The binder covered a mostly helical surface of the bifunctional protein PyrR. One target helix presented a methionine and a histidine among arginines and glutamates, while a second helix and nearby loops completed the site. The binder was an 80-residue miniprotein that met this surface mainly through its second and third helices.

Target sequence: MSERIVLDEAAMKRTLMRMAHEILEYNRGTKDLVLLGVKTRGEFLAKSIQSKIQQIENTTVPTGTIDITQFRDDLELPTPKISEKSFVIDVDITDKVVIIIDDVLYTGRTVRASLDAILLHSRPQKIGLAALVDRGHRELPIRADFVGKNIPTARDEAVSVYVKETDGRNAVIIE

Starting binder sequence: MTLEEAFEKLEELLERLERGEADEETFERLRKVLKRLDDLDFESEEDEQRFFRLVMKTYRVHRRVMRREEEDEDEDDDRD

Modelled complex:
Amino acid sequence: MSERIVLDEAAMKRTLMRMAHEILEYNRGTKDLVLLGVKTRGEFLAKSIQSKIQQIENTTVPTGTIDITQFRDDLELPTPKISEKSFVIDVDITDKVVIIIDDVLYTGRTVRASLDAILLHSRPQKIGLAALVDRGHRELPIRADFVGKNIPTARDEAVSVYVKETDGRNAVIIE
Amino acid sequence: MTLEEAFEKLEELLERLERGEADEETFERLRKVLKRLDDLDFESEEDEQRFFRLVMKTYRVHRRVMRREEEDEDEDDDRD
Repeated sequence: MSERIVLDEAAMKRTLMRMAHEILEYNRGTKDLVLLGVKTRGEFLAKSIQSKIQQIENTTVPTGTIDITQFRDDLELPTPKISEKSFVIDVDITDKVVIIIDDVLYTGRTVRASLDAILLHSRPQKIGLAALVDRGHRELPIRADFVGKNIPTARDEAVSVYVKETDGRNAVIIE
Repeated sequence: MTLEEAFEKLEELLERLERGEADEETFERLRKVLKRLDDLDFESEEDEQRFFRLVMKTYRVHRRVMRREEEDEDEDDDRD
């Protein structure tokens, strides 16, 4: 087994704390702020960021999920068109400052699908993007506003974000 | 850059901001130092705790500075 740990659990915790701080700085506090985690791992990253915001501001920011699993960047098939029946958003985002929380930014197609879903669903005040890892190889003009770590990779390398809730450990690895 | 050097630089920048020597360039330098701290090797729980305290302090200083600027701007506009 040939894996390389890029962020261990402590480093991941520090990175998420810094990202929480950057989001709060951008928003000048928690007013109208909503965290929207992209399932599956973004859900748990969003809850981690929510917890860190609680530590900093003593406030629980509304946090929910967006499920667009069939639009993942790592699928080789063409991405289906977004419609009202092809996604789920489980938190109120109308007139909110919505921060999308994703684990890995790759080609940008998952983020584009998330943006399409959000705008088909409602009219937020603003939409921002936080990605724990930016691995490069963008095929769309989409950048994260808040990046955990920039990890340049070869296309044949796999970047995995592991979260304790689904994977039994917190780490970012390359294999 | 060593971990202690990064902590000391962060503390220096925070002191400048508290003295009223704030500008956007100083906050940008703070953000860069915080990102560099993520990449450094931490070997003790004391250093981990110091990191979290400094992140929270950075936010509090930023909020304090932003509130003063908002109050000064509002008073000038409202009291013509």

All structures were modelled, and all effects on binding were predicted from them rather than measured. Each round changed the working design, meaning the best binder up to that point.

Round 1 made the change E48Q in helix 3, where the glutamate had rested against target R14 and formed a salt bridge with it. This change within the binding region had a neutral influence on predicted binding and was not kept. The glutamine hydrogen-bonded to target R14 and the backbone of target A10, which may have made up for the missing charge.

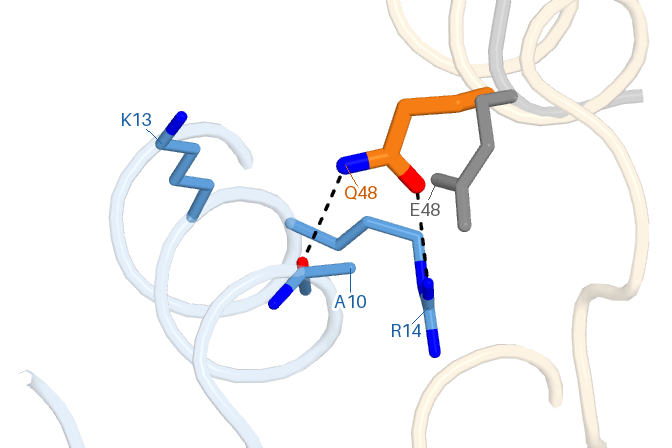
E48Q is shown with target A10, K13 and R14, with the old side chain gray, the new one orange and target residues blue. Each close-up shows one of several predicted models, with close polar atoms joined by dashes; some don't hold up in repeat predictions, and the text doesn't count them.

Round 2 combined R31G, L34I and D38L in helix 2. Binder R31 had formed a salt bridge with target E25, binder L34 had grazed target R18 and H21, and binder D38 had touched target T15 and paired with target R18. Against the working design, the trio likely lost on binding by a wide margin. No reliable bound arrangement emerged. Removing two salt bridges was a plausible cause, but no single change could be blamed.

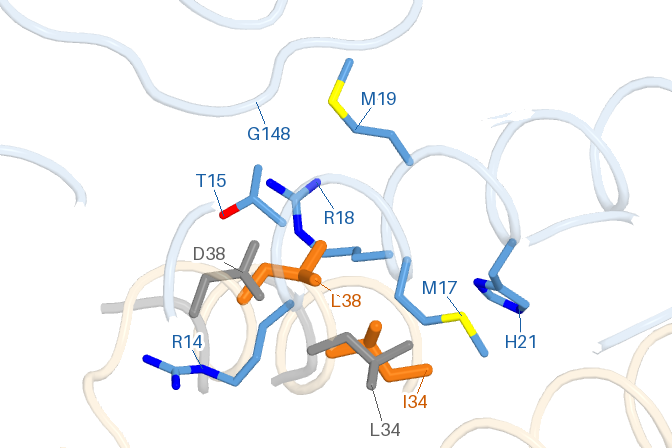
D38L and L34I are overlaid on the earlier design's pose, near target T15, R18 and H21.

Round 3 tried Y59G in helix 3. The tyrosine had lain against target H21, L24, I56 and E57, hydrogen-bonding to the last. The change improved predicted binding and entered the working design. Glycine hardly reached the target, but binder M56 now met target Q55 and I56, and binder T58 met target H21, while a few other contacts lapsed. Removing the large ring may have let the helix settle more comfortably.

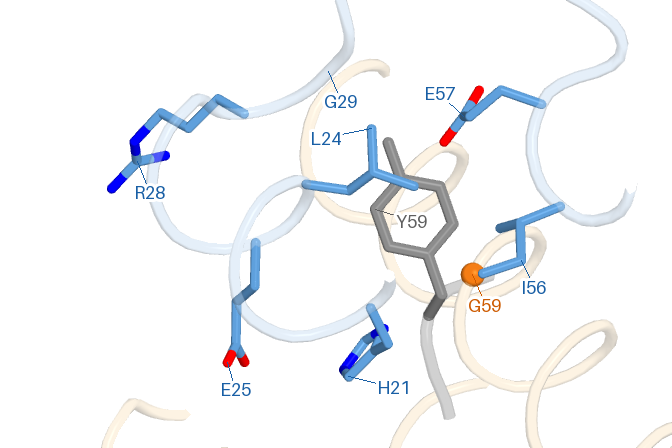
Y59G is shown with target H21, L24, I56 and E57.

Round 4 introduced F42L in the loop between helices 2 and 3, where the ring had leaned on target R14. Put simply, the binder was expected to stick less tightly, so phenylalanine stayed. Leucine still touched that arginine, but a flat aromatic face probably suited its planar charged group better.

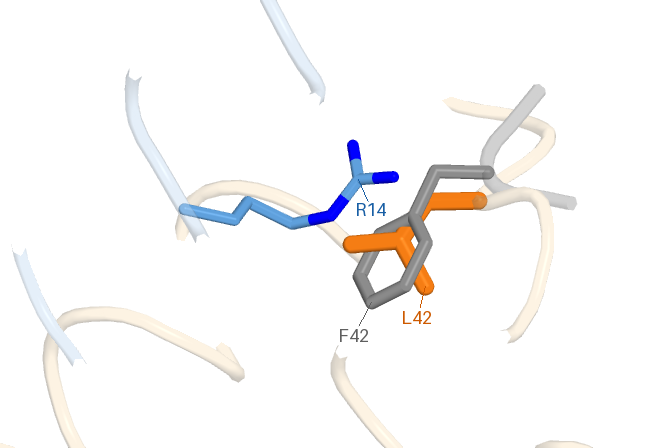
F42L is shown beside target R14.

Round 5 combined K35D in helix 2 with E48Y and R63Y in helix 3. The lysine had touched target R18, while the glutamate and arginine had formed salt bridges with target R14 and E57, respectively. Together, these interface changes were predicted to strongly disfavor binding. The variant could not be placed on the target with confidence. Giving up two charge pairs for bulky rings may have contributed.

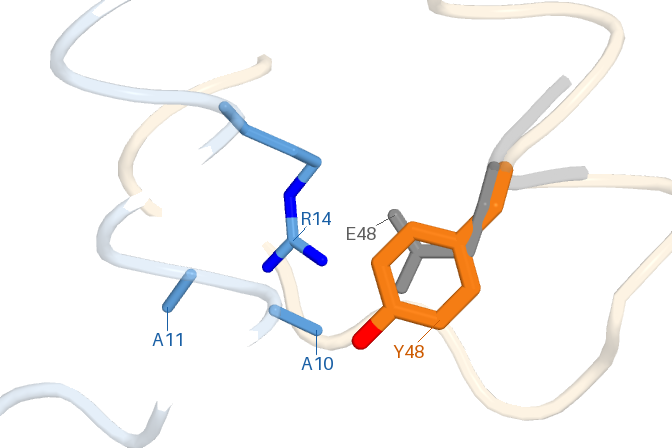
E48Y is overlaid on the earlier design's pose, near target A10, A11 and R14.

Round 6 made R31M in helix 2, replacing the arginine paired with target E25. Against the working design, it likely lost heavily on binding. Methionine lay against target H21 and E22 instead, and binder F51 came away from target M17. Because this change stood alone, it suggested that the acidic patch needed a positive partner.

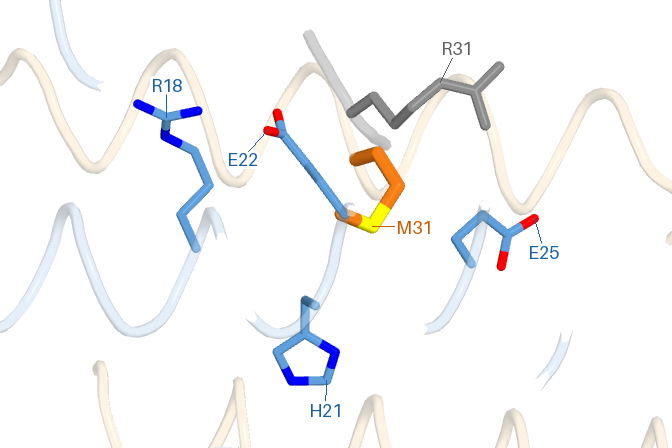
R31M is shown with target R18, H21, E22 and E25.

Round 7 tested E43Q at a loop position with no lasting target contact. It had no appreciable effect on computed binding and was set aside. Glutamine also stayed clear of the target, which probably explained why the charge mattered little.

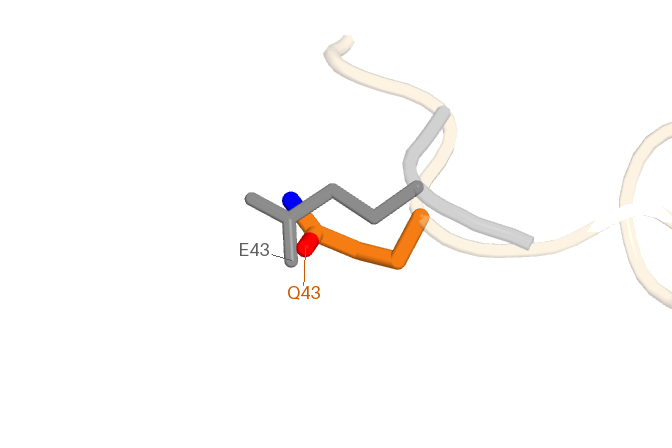
E43Q is shown with no target residue near enough to draw.

Round 8 made H62F in helix 3, where histidine had rested on target E25. The binder was predicted to stick about as tightly as before, and histidine remained. Phenylalanine made the same contact, suggesting that the histidine's polar atoms were dispensable.

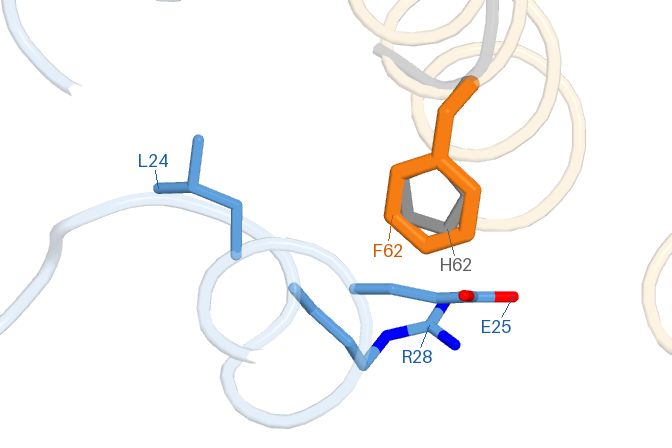
H62F is shown with target L24, E25 and R28.

Round 9 introduced F52W in helix 3, where the ring had covered target K13, R14 and M17. This change within the binding region strongly disfavored binding in the prediction. Tryptophan kept touching target K13 and M17 but no longer met R14. The larger ring may have fitted poorly, although the contacts alone did not explain so large a loss.

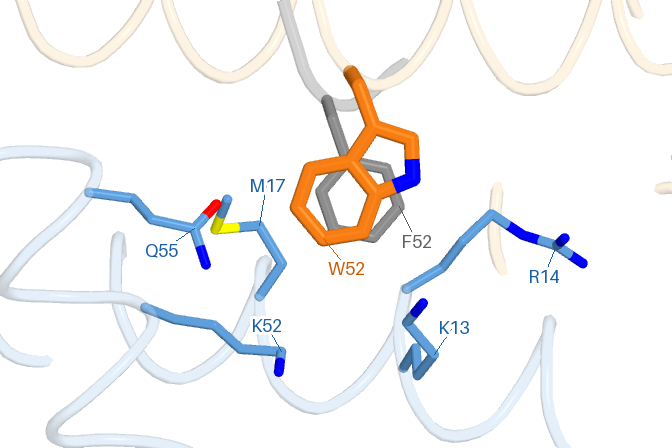
F52W is shown with target K13, R14, M17, K52 and Q55.

Round 10 joined L34I in helix 2 with M56I and T58A in helix 3. The leucine had touched target R18, the methionine target Q55 and I56, and the threonine target H21. Against the working design, the set likely won on binding, and all three changes were carried forward. Binder I34 reached target R18 and H21, binder I56 met target M17 and I56, and binder A58 only brushed target H21. Binder D38 also gained hydrogen bonds to target T15. Two branched side chains and a smaller neighbor may have fitted the target helix more closely, but the credit belonged to the group.

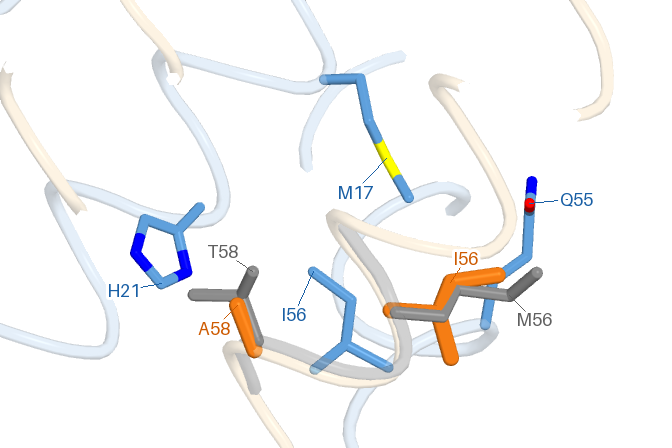
M56I and T58A are shown with target M17, H21, Q55 and I56.

Round 11 combined the loop change E43Q with F52E and R60K in helix 3. Binder E43 had lacked a steady partner, binder F52 had covered target K13, R14 and M17, and binder R60 had hydrogen-bonded to the backbone of target Q55 and I56. The set left predicted binding about the same and was not adopted. The new glutamate hydrogen-bonded to target Q55, the lysine skimmed target I56, and the glutamine remained free. The ring was apparently replaceable in this setting, perhaps because an acid suited the basic residues nearby.

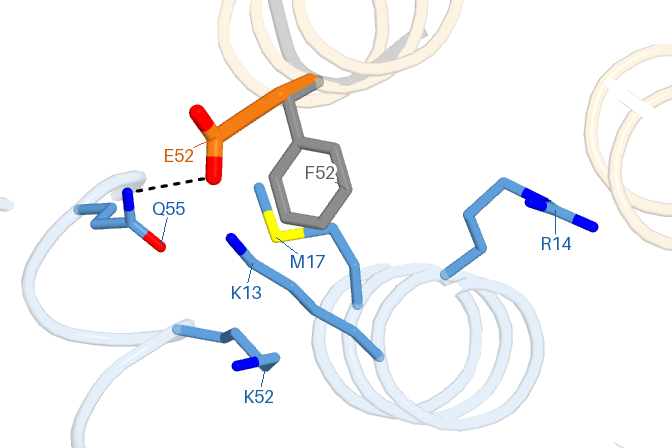
F52E is shown with target K13, R14, M17, K52 and Q55.

Round 12 tried H62K in helix 3, where histidine now touched target E25 and R28. In short, the modelled binder held the target less tightly. Lysine gained a salt bridge to target E25 and touched target H21, so the contacts offered no clear explanation. A positive charge close to target R28, or competition with binder R31 for the same glutamate, may have been costly.

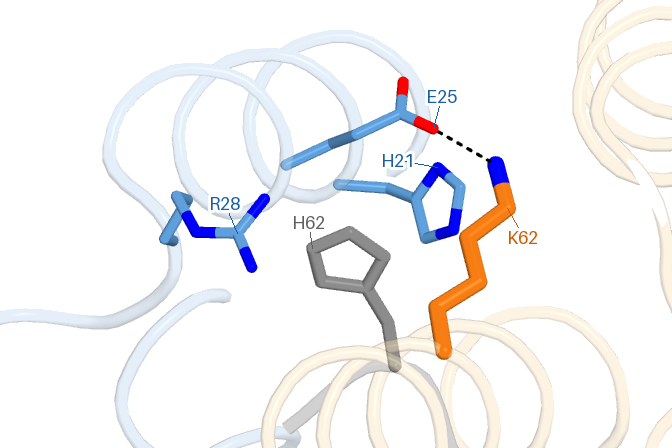
H62K is shown with target H21, E25 and R28.

Round 13 made H62G, removing the same side chain from target E25 and R28. Its influence on predicted binding was neutral, and the working design stood. Glycine held no steady contact, implying that the histidine added little and that lysine had brought a penalty of its own.

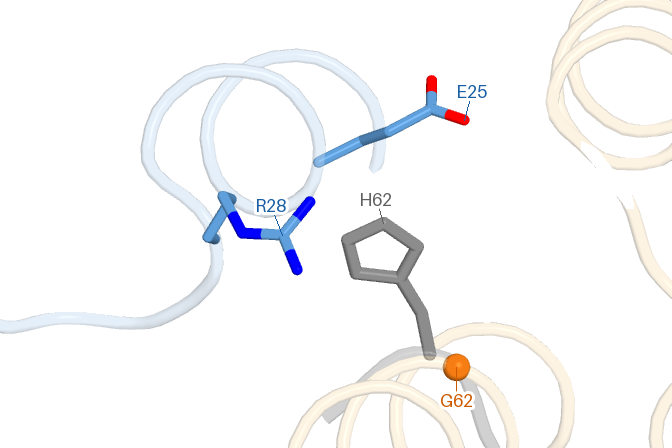
H62G is shown with target E25 and R28.

Round 14 introduced M66Q farther along helix 3, where methionine had lain against target R28. It likely tied with the working design on binding and was not kept. Glutamine touched the same arginine, so this contact did not seem to require a hydrophobic side chain.

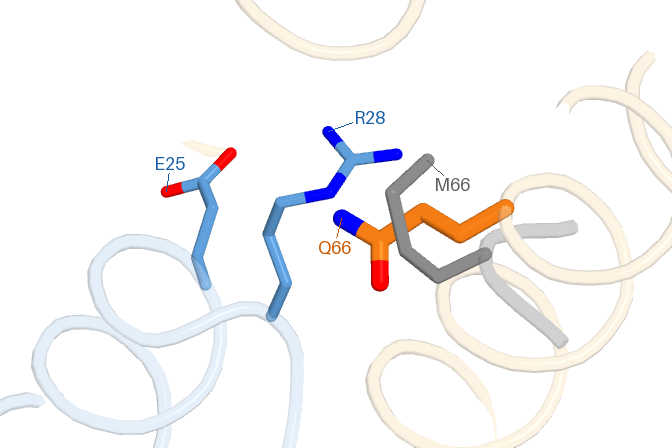
M66Q is shown with target E25 and R28.

Round 15 made E48D, shortening the helix 3 acid that had both rested on and paired with target R14. It had essentially no effect on predicted binding, and glutamate stayed. Aspartate preserved the salt bridge without the packing. Taken with the earlier glutamine, this suggested that several polar partners could satisfy that arginine.

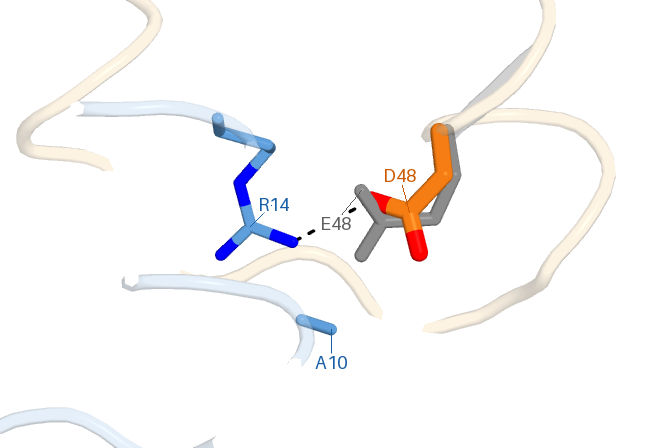
E48D is shown with target A10 and R14.

Round 16 combined L14I in helix 1 with E48D and R63I in helix 3. The leucine had made no regular target contact, the glutamate had paired with target R14, and the arginine with target E57. The binder was expected to stick much as before, and none of the changes was retained. Binder I14 stayed off the target, binder D48 kept its salt bridge, and binder I63 lay against target L24 and E57. The new nonpolar contact may have offset the lost charge pair.

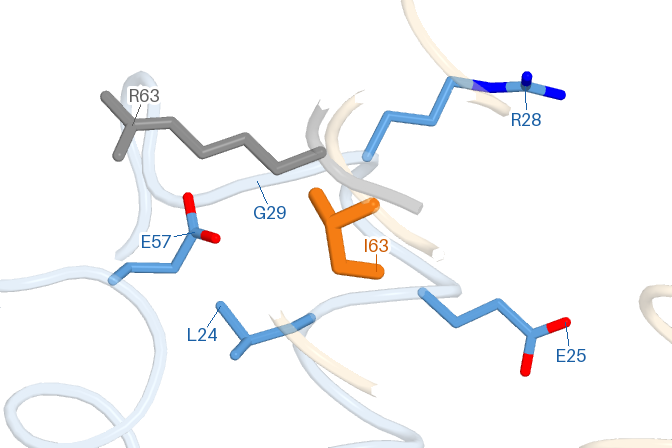
R63I is shown with target L24, E25, R28 and E57.

Round 17 brought together F27L and R31W in helix 2 and F52Y in helix 3. Binder F27 had grazed target E25, binder R31 had touched target E22 and paired with E25, and binder F52 had covered target K13, R14 and M17. These changes were computed to disfavor binding. Leucine made no lasting contact, tryptophan lay on both target glutamates without a salt bridge, and tyrosine left target R14 but hydrogen-bonded to the backbone of target K13. Both the lost charge and the larger ring at binder position 52 were plausible causes.

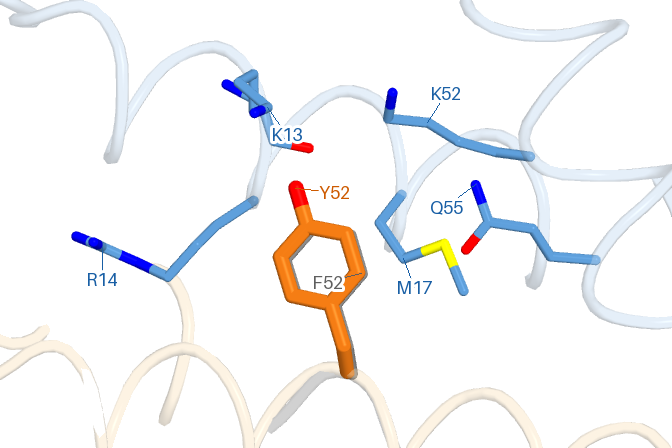
F52Y is shown with target K13, R14, M17, K52 and Q55.

Round 18 tested R60E, reversing the charge of the helix 3 arginine that had hydrogen-bonded to the backbone of target Q55 and I56. Against the working design, it likely tied on binding and was left out. Glutamate found no steady partner, but binder R63 took up a hydrogen bond to the backbone of target I56, possibly compensating.

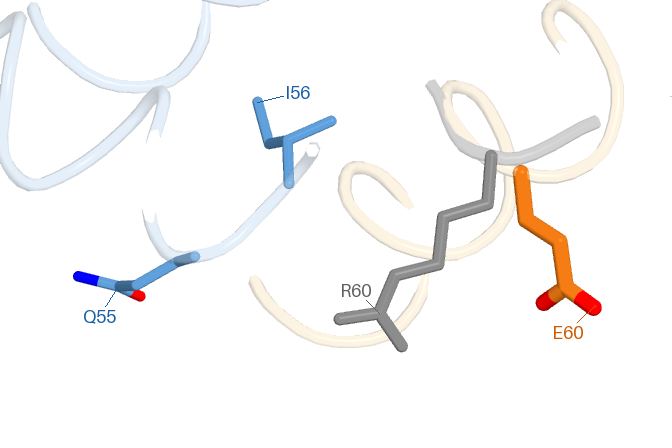
R60E is shown with target Q55 and I56.

The best design overall came from round 10 and carried L34I, M56I, T58A and Y59G. Its predicted binding was far better than that of the starting binder, and its interface was modelled with confidence.

Final binder sequence: MTLEEAFEKLEELLERLERGEADEETFERLRKVIKRLDDLDFESEEDEQRFFRLVIKAGRVHRRVMRREEEDEDEDDDRD

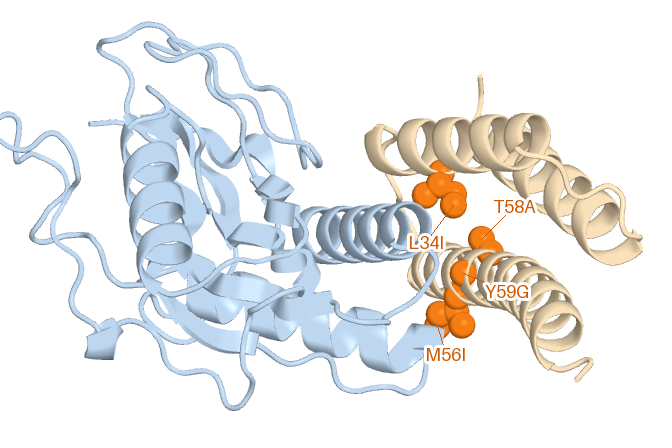
The final complex is shown with the target pale blue, the binder pale orange and side chains that differ from the start as orange spheres.

Overall, the predictions favored compact hydrophobic side chains over target M17 and H21, flanked by matched charges. Binder I34, F51, F52, V55 and I56 formed that center, with small residues favored at binder position 59 and, as part of a group, at 58. Single changes gave the clearest support to binder R31 opposite target E25 and to the aromatic binder F42 against target R14. Binder D38 and D39 supplied acids for the patch around target R18 and K149, although neither was tested alone, and binder F51 and V55 were never varied.

The predictions left more freedom elsewhere on the binder. Position 48 accepted glutamate, aspartate or glutamine, positions 43, 60, 62 and 66 tolerated substitutions, and glutamate at 52 and isoleucine at 63 each passed within a combination. The choices to avoid, on predicted binding, were an uncharged residue at 31, leucine at 42, tryptophan at 52, tyrosine at 59, lysine at 62, and exchanging several salt bridges for uncharged side chains at once.